# Substitutions in a nanobody against a Streptomyces lactoylglutathione lyase family enzyme

The surface this nanobody covers is a short helical stretch flanked by a strand and several loops, with exposed aromatic side chains in the middle and arginines around the rim. It belongs to a catechol 2,3-dioxygenase-like lactoylglutathione lyase family enzyme from Streptomyces, and the sequence may be one domain of that protein.

Target: MYGRHHIRIARPSGDLAAAERFWVDGLGMDVLHRTPAPPPDGPGEPPAAGDGGNALLMAGWPDAGWHLEFAHDPRDPVAPVPTEEDLLVIYLDGPVPADLVGRLEECGGTRVTARNPYWETWGVTVEDPDGYRLVLSTRGWPGGGARAGTDTGSGTDTGSGSGTG

Starting nanobody: QVQLQESGGGSVQPGGSLTLSCAASGYTIKDYNVGWFRQAPGKENEGVAAIRADGGRTTYADSVKGRFTISRDNAKDTVYLRMNSLKPEDTAIYYCASRYVDKDTGTVDEYWGQGTQVTVSS

The two are predicted to dock like this:
Amino acid sequence: MYGRHHIRIARPSGDLAAAERFWVDGLGMDVLHRTPAPPPDGPGEPPAAGDGGNALLMAGWPDAGWHLEFAHDPRDPVAPVPTEEDLLVIYLDGPVPADLVGRLEECGGTRVTARNPYWETWGVTVEDPDGYRLVLSTRGWPGGGARAGTDTGSGTDTGSGSGTG
Amino acid sequence: QVQLQESGGGSVQPGGSLTLSCAASGYTIKDYNVGWFRQAPGKENEGVAAIRADGGRTTYADSVKGRFTISRDNAKDTVYLRMNSLKPEDTAIYYCASRYVDKDTGTVDEYWGQGTQVTVSS
Repeated sequence: MYGRHHIRIARPSGDLAAAERFWVDGLGMDVLHRTPAPPPDGPGEPPAAGDGGNALLMAGWPDAGWHLEFAHDPRDPVAPVPTEEDLLVIYLDGPVPADLVGRLEECGGTRVTARNPYWETWGVTVEDPDGYRLVLSTRGWPGGGARAGTDTGSGTDTGSGSGTG
Repeated sequence: QVQLQESGGGSVQPGGSLTLSCAASGYTIKDYNVGWFRQAPGKENEGVAAIRADGGRTTYADSVKGRFTISRDNAKDTVYLRMNSLKPEDTAIYYCASRYVDKDTGTVDEYWGQGTQVTVSS
């Protein structure tokens, strides 16, 4: 029931322009919405105290049921502190596209070794500029994809959508 | 035609060592990531170690870091899991797995071994 509703995943960011480079230019998401910080030289008092707004970036795909939101509040900034187990997983059901990891790195990403060997066996993990981890999984959902010739592959739960090894 | 076959399992006392082998036939393992997985009774399958094709980078579950070492010998199409300082909690069936992408059809296949039992008991 709730899985049919649109999902927003909101995260603090230390640098919204860097986040945009990674998620939009690197991964190929669209900018769905952008709220810039107020200009410093606006009418009245300088924005140094109590400036008017949070900066936001919403990135995703218009036909998806979900999107990412990155927020920076200069009045009360929240530092990103993701753990290496805080993952956004995209199940490609196929190979990682040629040059995608290289493009993500050119756009400010860092390829990392996943903590769980499952993600290293079945994919590639890249950190964005704030340390949020993107996993490009070669598996499909609900897990497995096509199988050929293994006597034991069907008897294991490896690679189900749980994200565990 | 494509097969992965584990060997080297057995029973040891706590603190003992075993080396598992995963031999591939019907394809060249050097081009693929290989993972070791284990399943204890009543537990879900878990990733233990992985070795990547690109650069040979290795990864280990926290529960085995410093005790287990994954390696590969591409000339023999074989991946190894050296297990030292074994504990009763390492008791499980151990599987190796790899994936293959058929470049002509785009089909993604996964190959799993049949498993080898490791038992660690006092």

All structures and binding changes here are computed predictions, not laboratory measurements. Residues are numbered sequentially along each chain, not by an antibody scheme.

At the start, the binder's framework and CDR3 rest against the target's Tyr118, Thr121 and Trp122, while CDR2 reaches toward its Arg111, Pro117 and Glu120. Every substitution is in the binder, and each design is built on and compared with the best design so far, initially the starting nanobody.

1. p.Arg52Asn + p.Val108Ile. In CDR2, Arg52 forms a salt bridge with the target's Glu120 and hydrogen bonds to the backbone of Glu120 and Gly123, despite the like charge of Arg111 nearby. In CDR3, Val108 rests on the target's Gly94. The pair is predicted to be very harmful and is dropped. No reliable complex emerges. Asparagine is neutral and probably too short to replace arginine's contacts, though the isoleucine may share the blame.

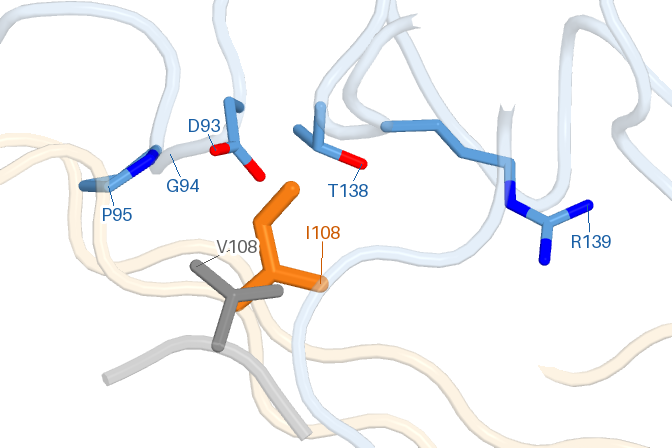
Close-up of p.Val108Ile overlaid on the earlier pose, with the old side chain gray, the new one orange and target residues, including Gly94 and Pro95, blue. Only one of the repeated predictions is pictured each time, with dashes for its possible hydrogen bonds; only those that persist from model to model count as bonds in the text.

2. p.Thr58Leu. Thr58, in CDR2, only grazes the target's Thr113. Leucine is expected to hurt badly and is not kept. The nanobody's placement becomes uncertain, which the loss of so faint a contact does not explain.

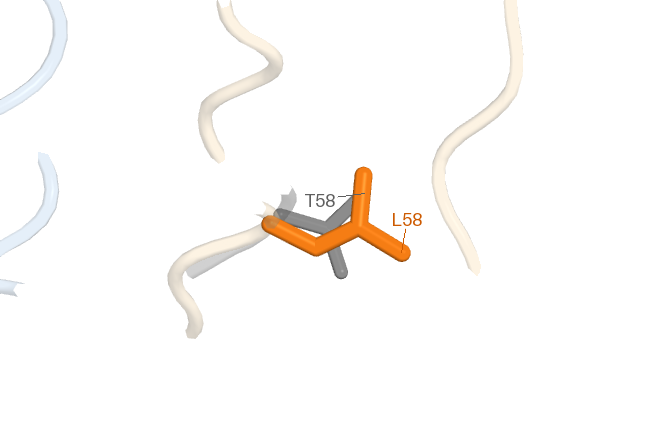
Close-up of p.Thr58Leu overlaid on the earlier pose, with no target residue near enough to draw.

3. p.Asn33Arg + p.Ala50Phe. Asn33 of CDR1 hydrogen bonds to the backbone of the target's Glu120 and leans on Thr121, while Ala50 of CDR2 sits against the target's Pro117. Together the substitutions are predicted to be strongly harmful, and both are discarded. There is no dependable pose to inspect. Two much larger side chains may crowd the target's helix, but their effects cannot be separated.

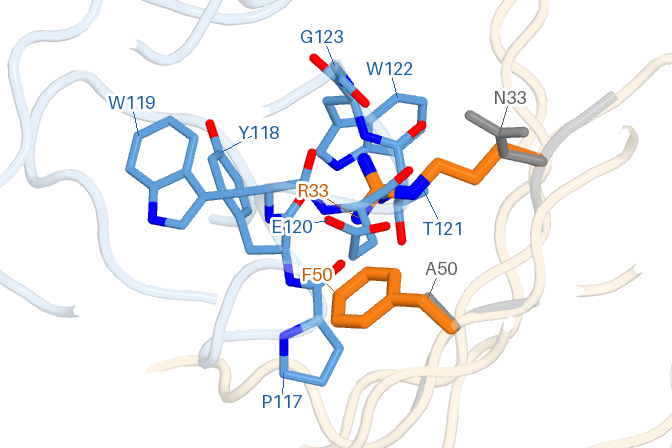
Overlay of p.Asn33Arg + p.Ala50Phe on the earlier pose, beside target residues Pro117 to Gly123.

4. p.Ala50Ser + p.Asp109Leu. Ala50 contacts the target's Pro117, and Asp109 in CDR3 brushes its Arg147. This combination is expected to hurt severely, so the starting nanobody stays. The complex is too uncertain to give contacts. Serine adds only a hydroxyl, whereas leucine replaces a charge with hydrophobic bulk, but this design cannot tell which matters.

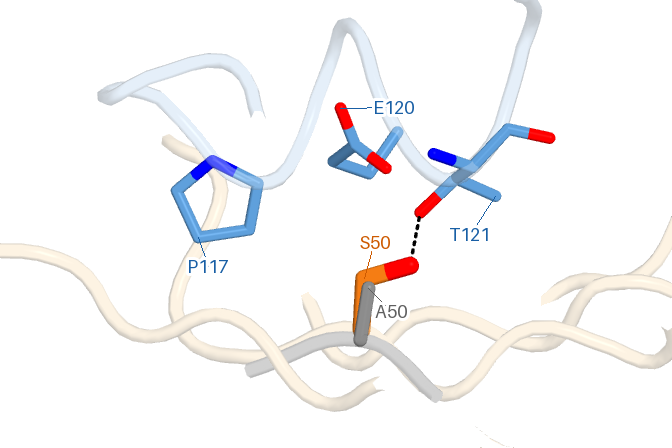
Close-up of p.Ala50Ser with the target's Pro117, Glu120 and Thr121.

5. p.Arg52Pro. Arg52, with its bonds to the target's Glu120 and Gly123, now changes alone. Proline is predicted to be highly harmful and is set aside. No convincing binding mode remains. Like asparagine, it lacks arginine's reach and positive charge, suggesting that those bonds help anchor CDR2. Its ring may also strain the loop.

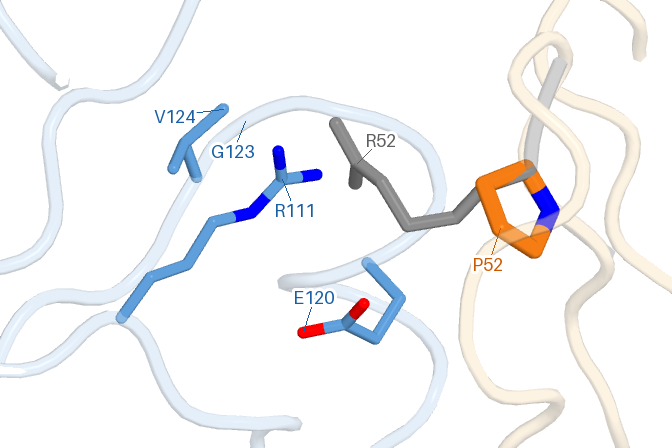
Overlay of p.Arg52Pro on the earlier pose, near the target's Arg111, Glu120 and Gly123.

6. p.Asp109Tyr. The original aspartate makes only glancing contact with the target's Arg147. A tyrosine here is expected to hurt greatly and is not retained. The nanobody finds no well-defined position. The position may have little tolerance for a bulkier side chain, although the contacts alone do not explain a loss this large.

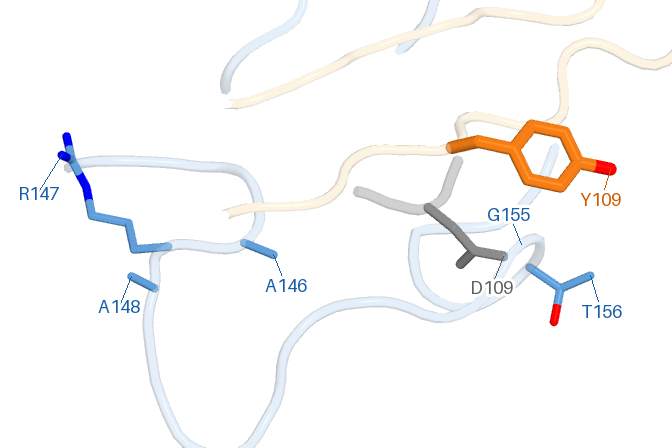
Close-up of p.Asp109Tyr with target residues including Ala146, Arg147 and Ala148.

7. p.Ser98Tyr + p.Arg99Phe. In CDR3, Ser98 skims the target's Trp122. Arg99 lies against the target's Trp122 and Thr138, and hydrogen bonds to both the side chain and the backbone of Thr138. The pair is predicted to be harmful and is left behind. Tyr98 makes no consistent contact with the target, and Phe99 keeps the packing but neither hydrogen bond. Losing those bonds is a plausible cost, though the tyrosine may contribute.

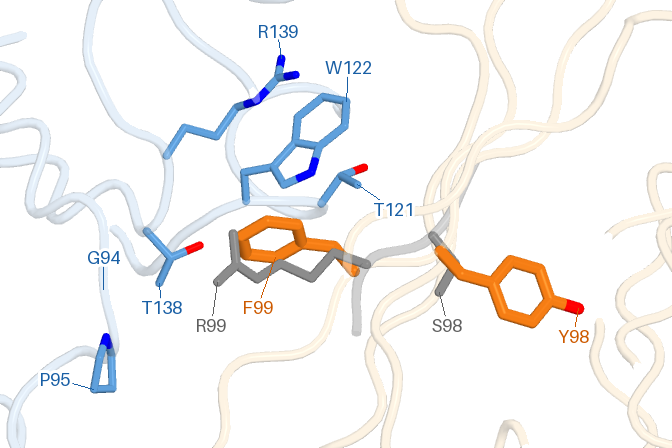
Close-up of p.Ser98Tyr + p.Arg99Phe with the target's Thr121, Trp122 and Thr138.

8. p.Gly35Leu + p.Arg99Thr. Gly35 of CDR1 just reaches the target's Thr121, and Arg99 spans its Trp122 and Thr138. The design is expected to hurt binding substantially and goes no further. Its docking is unresolved. Leucine may not fit where there was no side chain, and threonine may be too short to bond with Thr138.

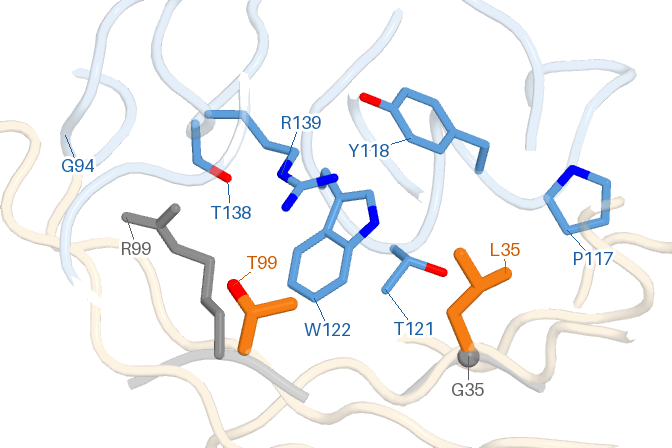
Overlay of p.Gly35Leu + p.Arg99Thr on the earlier pose, near the target's Tyr118, Thr121, Trp122 and Thr138.

9. p.Arg99Tyr. This replaces only the arginine that packs against the target's Trp122 and bonds to Thr138. The substitution is predicted to be very harmful, and the best design so far is unchanged. No trustworthy interface results. Tyrosine can donate a hydrogen bond, but its rigid ring may place the hydroxyl poorly where a flexible chain can adjust.

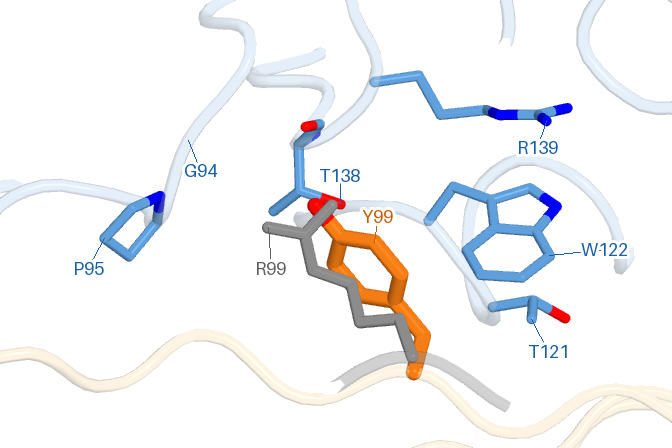
Overlay of p.Arg99Tyr on the earlier pose, near the target's Trp122, Thr138 and Arg139.

10. p.Ser98Ile. Ser98 has only a marginal contact with the target's Trp122. Isoleucine is expected to hurt heavily and is dropped. The prediction settles on no clear arrangement. Size alone seems an inadequate explanation, since design 7 holds a pose with the larger tyrosine here, and the contacts offer no other.

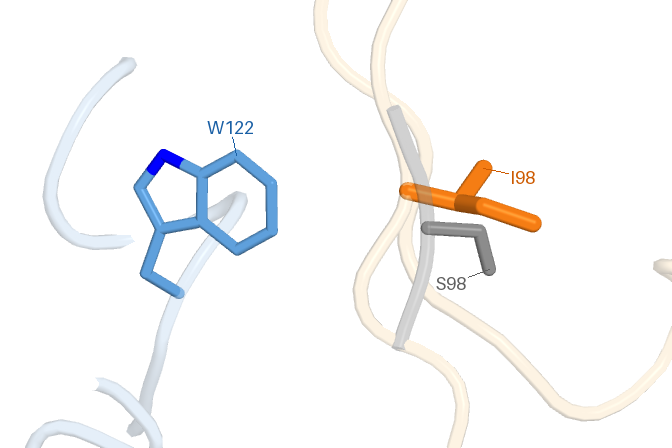
Close-up of p.Ser98Ile with the target's Trp122.

11. p.Asp54Tyr. Asp54 in CDR2 forms a salt bridge with the target's Arg111. The change is predicted to be severely harmful, so aspartate stays. The variant cannot be placed reliably. The binder's Arg52 and Arg57 both lie close to Arg111, so the aspartate probably offsets a cluster of positive charges, which neutral tyrosine cannot do.

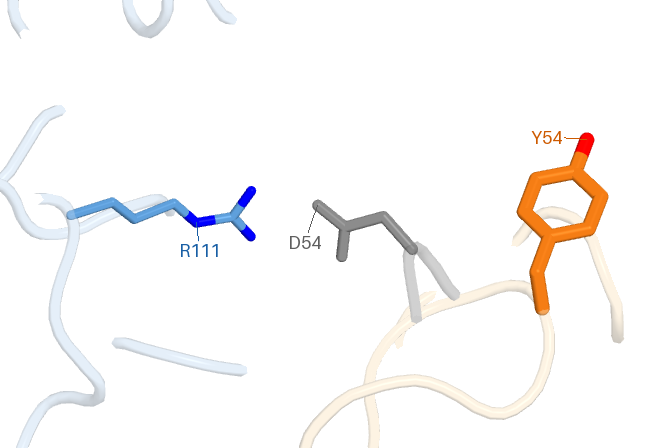
Overlay of p.Asp54Tyr on the earlier pose, beside the target's Arg111.

12. p.Val108Ile + p.Glu110Gly. Val108 touches the target's Gly94. Glu110, also in CDR3, packs against the target's Trp122 and Arg139 and pairs with that arginine's charge. These substitutions are expected to hurt a great deal, and neither is kept. The pose is again uncertain. Glycine gives up both packing and salt bridge and may loosen the loop, but the isoleucine's share is unknown.

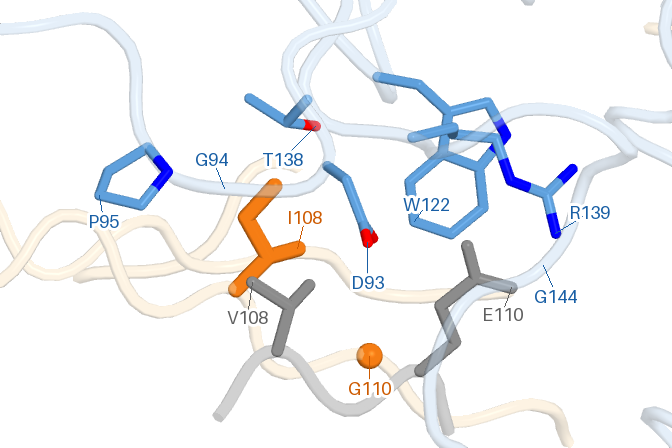
Overlay of p.Val108Ile + p.Glu110Gly on the earlier pose, near the target's Gly94, Trp122 and Arg139.

13. p.Val108Ile + p.Asp109Glu. Val108 meets the target's Gly94, and Asp109 lies at the edge of contact with its Arg147. Each side chain gains one carbon and keeps its character. The pair is predicted to be strongly harmful and is discarded. No credible complex forms. This part of CDR3 may be short of room. Isoleucine appears in three unfavorable designs, but never alone.

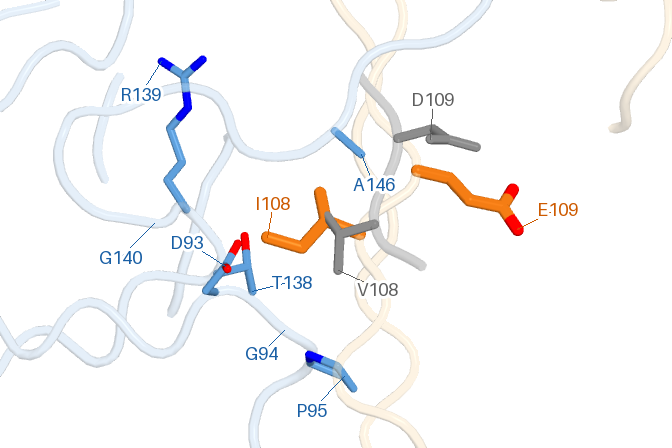
Overlay of p.Val108Ile + p.Asp109Glu on the earlier pose, near the target's Gly94, Pro95 and Arg139.

14. p.Thr59Gln. Thr59 in CDR2 nestles among the target's Thr113, Pro117 and Glu120. Glutamine is expected to hurt badly, leaving the starting nanobody as the best design so far. The variant has no reliable pose. A compact, branched side chain probably fills this hollow better than a long, flexible one.

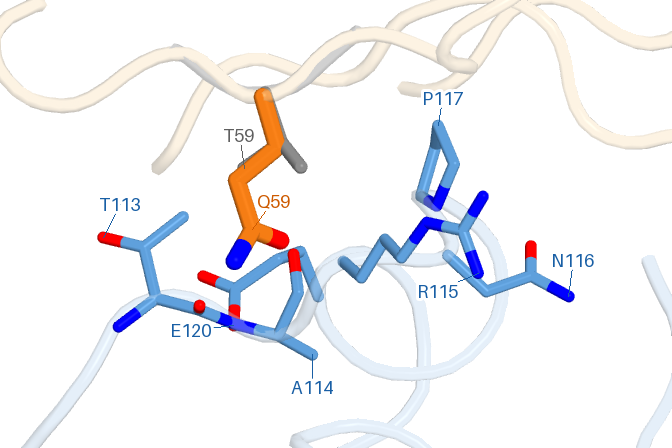
Overlay of p.Thr59Gln on the earlier pose, among the target's Thr113, Pro117 and Glu120.

15. p.Ala50Ser + p.Arg99Gln. Ala50 rests on the target's Pro117, and Arg99 contacts its Trp122 and bonds to Thr138. The pair is predicted to be very helpful and becomes the best design so far. Ser50 still touches Pro117 and adds hydrogen bonds to the backbone and side chain of the target's Thr121. Gln99 keeps the packing and the bond to Thr138's side chain, losing the one to its backbone. Elsewhere, the binder's Arg57 gains a hydrogen bond to the target's Thr113.

Serine seems to supply a polar partner with little added bulk, while glutamine stays flexible and removes a positive charge near the target's Arg139. Neither is tested alone, so the credit is shared. Serine's poor showing in design 4 may reflect the accompanying leucine.

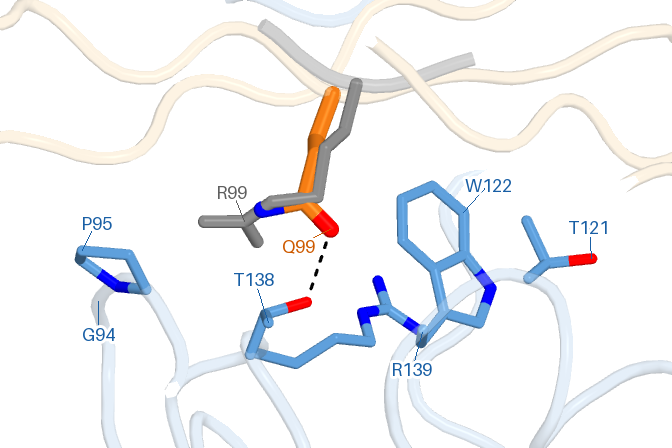
Close-up of p.Arg99Gln with the target's Trp122, Thr138 and Arg139.

16. p.Asp109Thr. In the best design so far, which carries Ser50 and Gln99, Asp109 has no lasting contact with the target. Threonine is expected to help and is carried forward. Thr109 packs against the target's Arg147. Its compact shape may fit where leucine, tyrosine and glutamate do not, although those are tested without Gln99, on the starting nanobody.

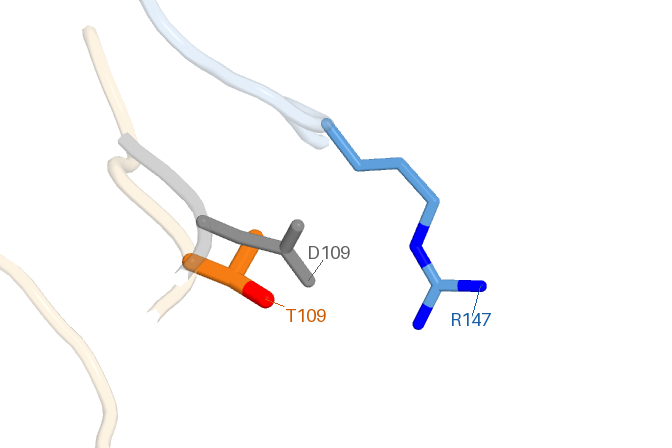
Close-up of p.Asp109Thr with the target's Arg147.

The best design overall is p.Ala50Ser + p.Arg99Gln + p.Asp109Thr. Its interface is confidently modelled, and it is predicted to bind much better than the starting nanobody.

Final nanobody: QVQLQESGGGSVQPGGSLTLSCAASGYTIKDYNVGWFRQAPGKENEGVASIRADGGRTTYADSVKGRFTISRDNAKDTVYLRMNSLKPEDTAIYYCASQYVDKDTGTVTEYWGQGTQVTVSS

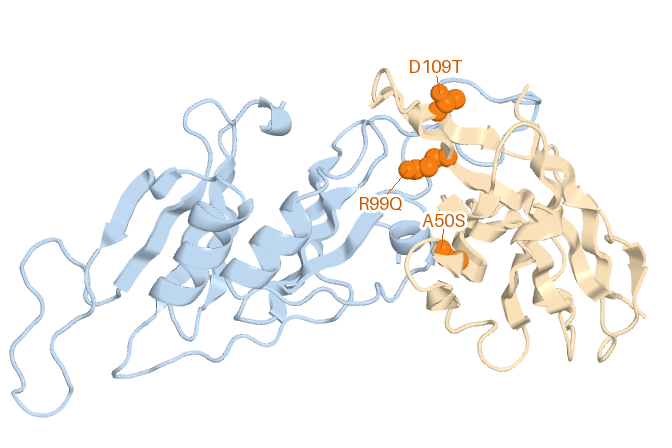
The whole final complex, with the target pale blue, the binder pale orange and the substituted side chains as orange spheres.

The predictions favor a binder that covers the target's Tyr118, Thr121 and Trp122 with nonpolar side chains, here Phe37, Ala97 and Trp112, though these are never varied. Around the target's helix, they favor small residues: Asn33 and Ser50 hydrogen bonding to Thr121, and Thr59 fitting against Pro117. Binder position 52 appears to need arginine's reach and charge for the target's Glu120. The binder's acidic Asp54, Asp62 and Glu110 pair with the target's Arg111, Arg115 and Arg139 respectively, with the most direct support for Asp54.

In CDR3, the predictions favor a flexible hydrogen-bonding side chain at 99 for the target's Thr138, best as glutamine together with Ser50, and a compact threonine at 109 against its Arg147. They disfavor breaking salt bridges, placing aromatic rings at 99, and adding bulk at 58, 59, 98 or 109, even where the original residue scarcely meets the target.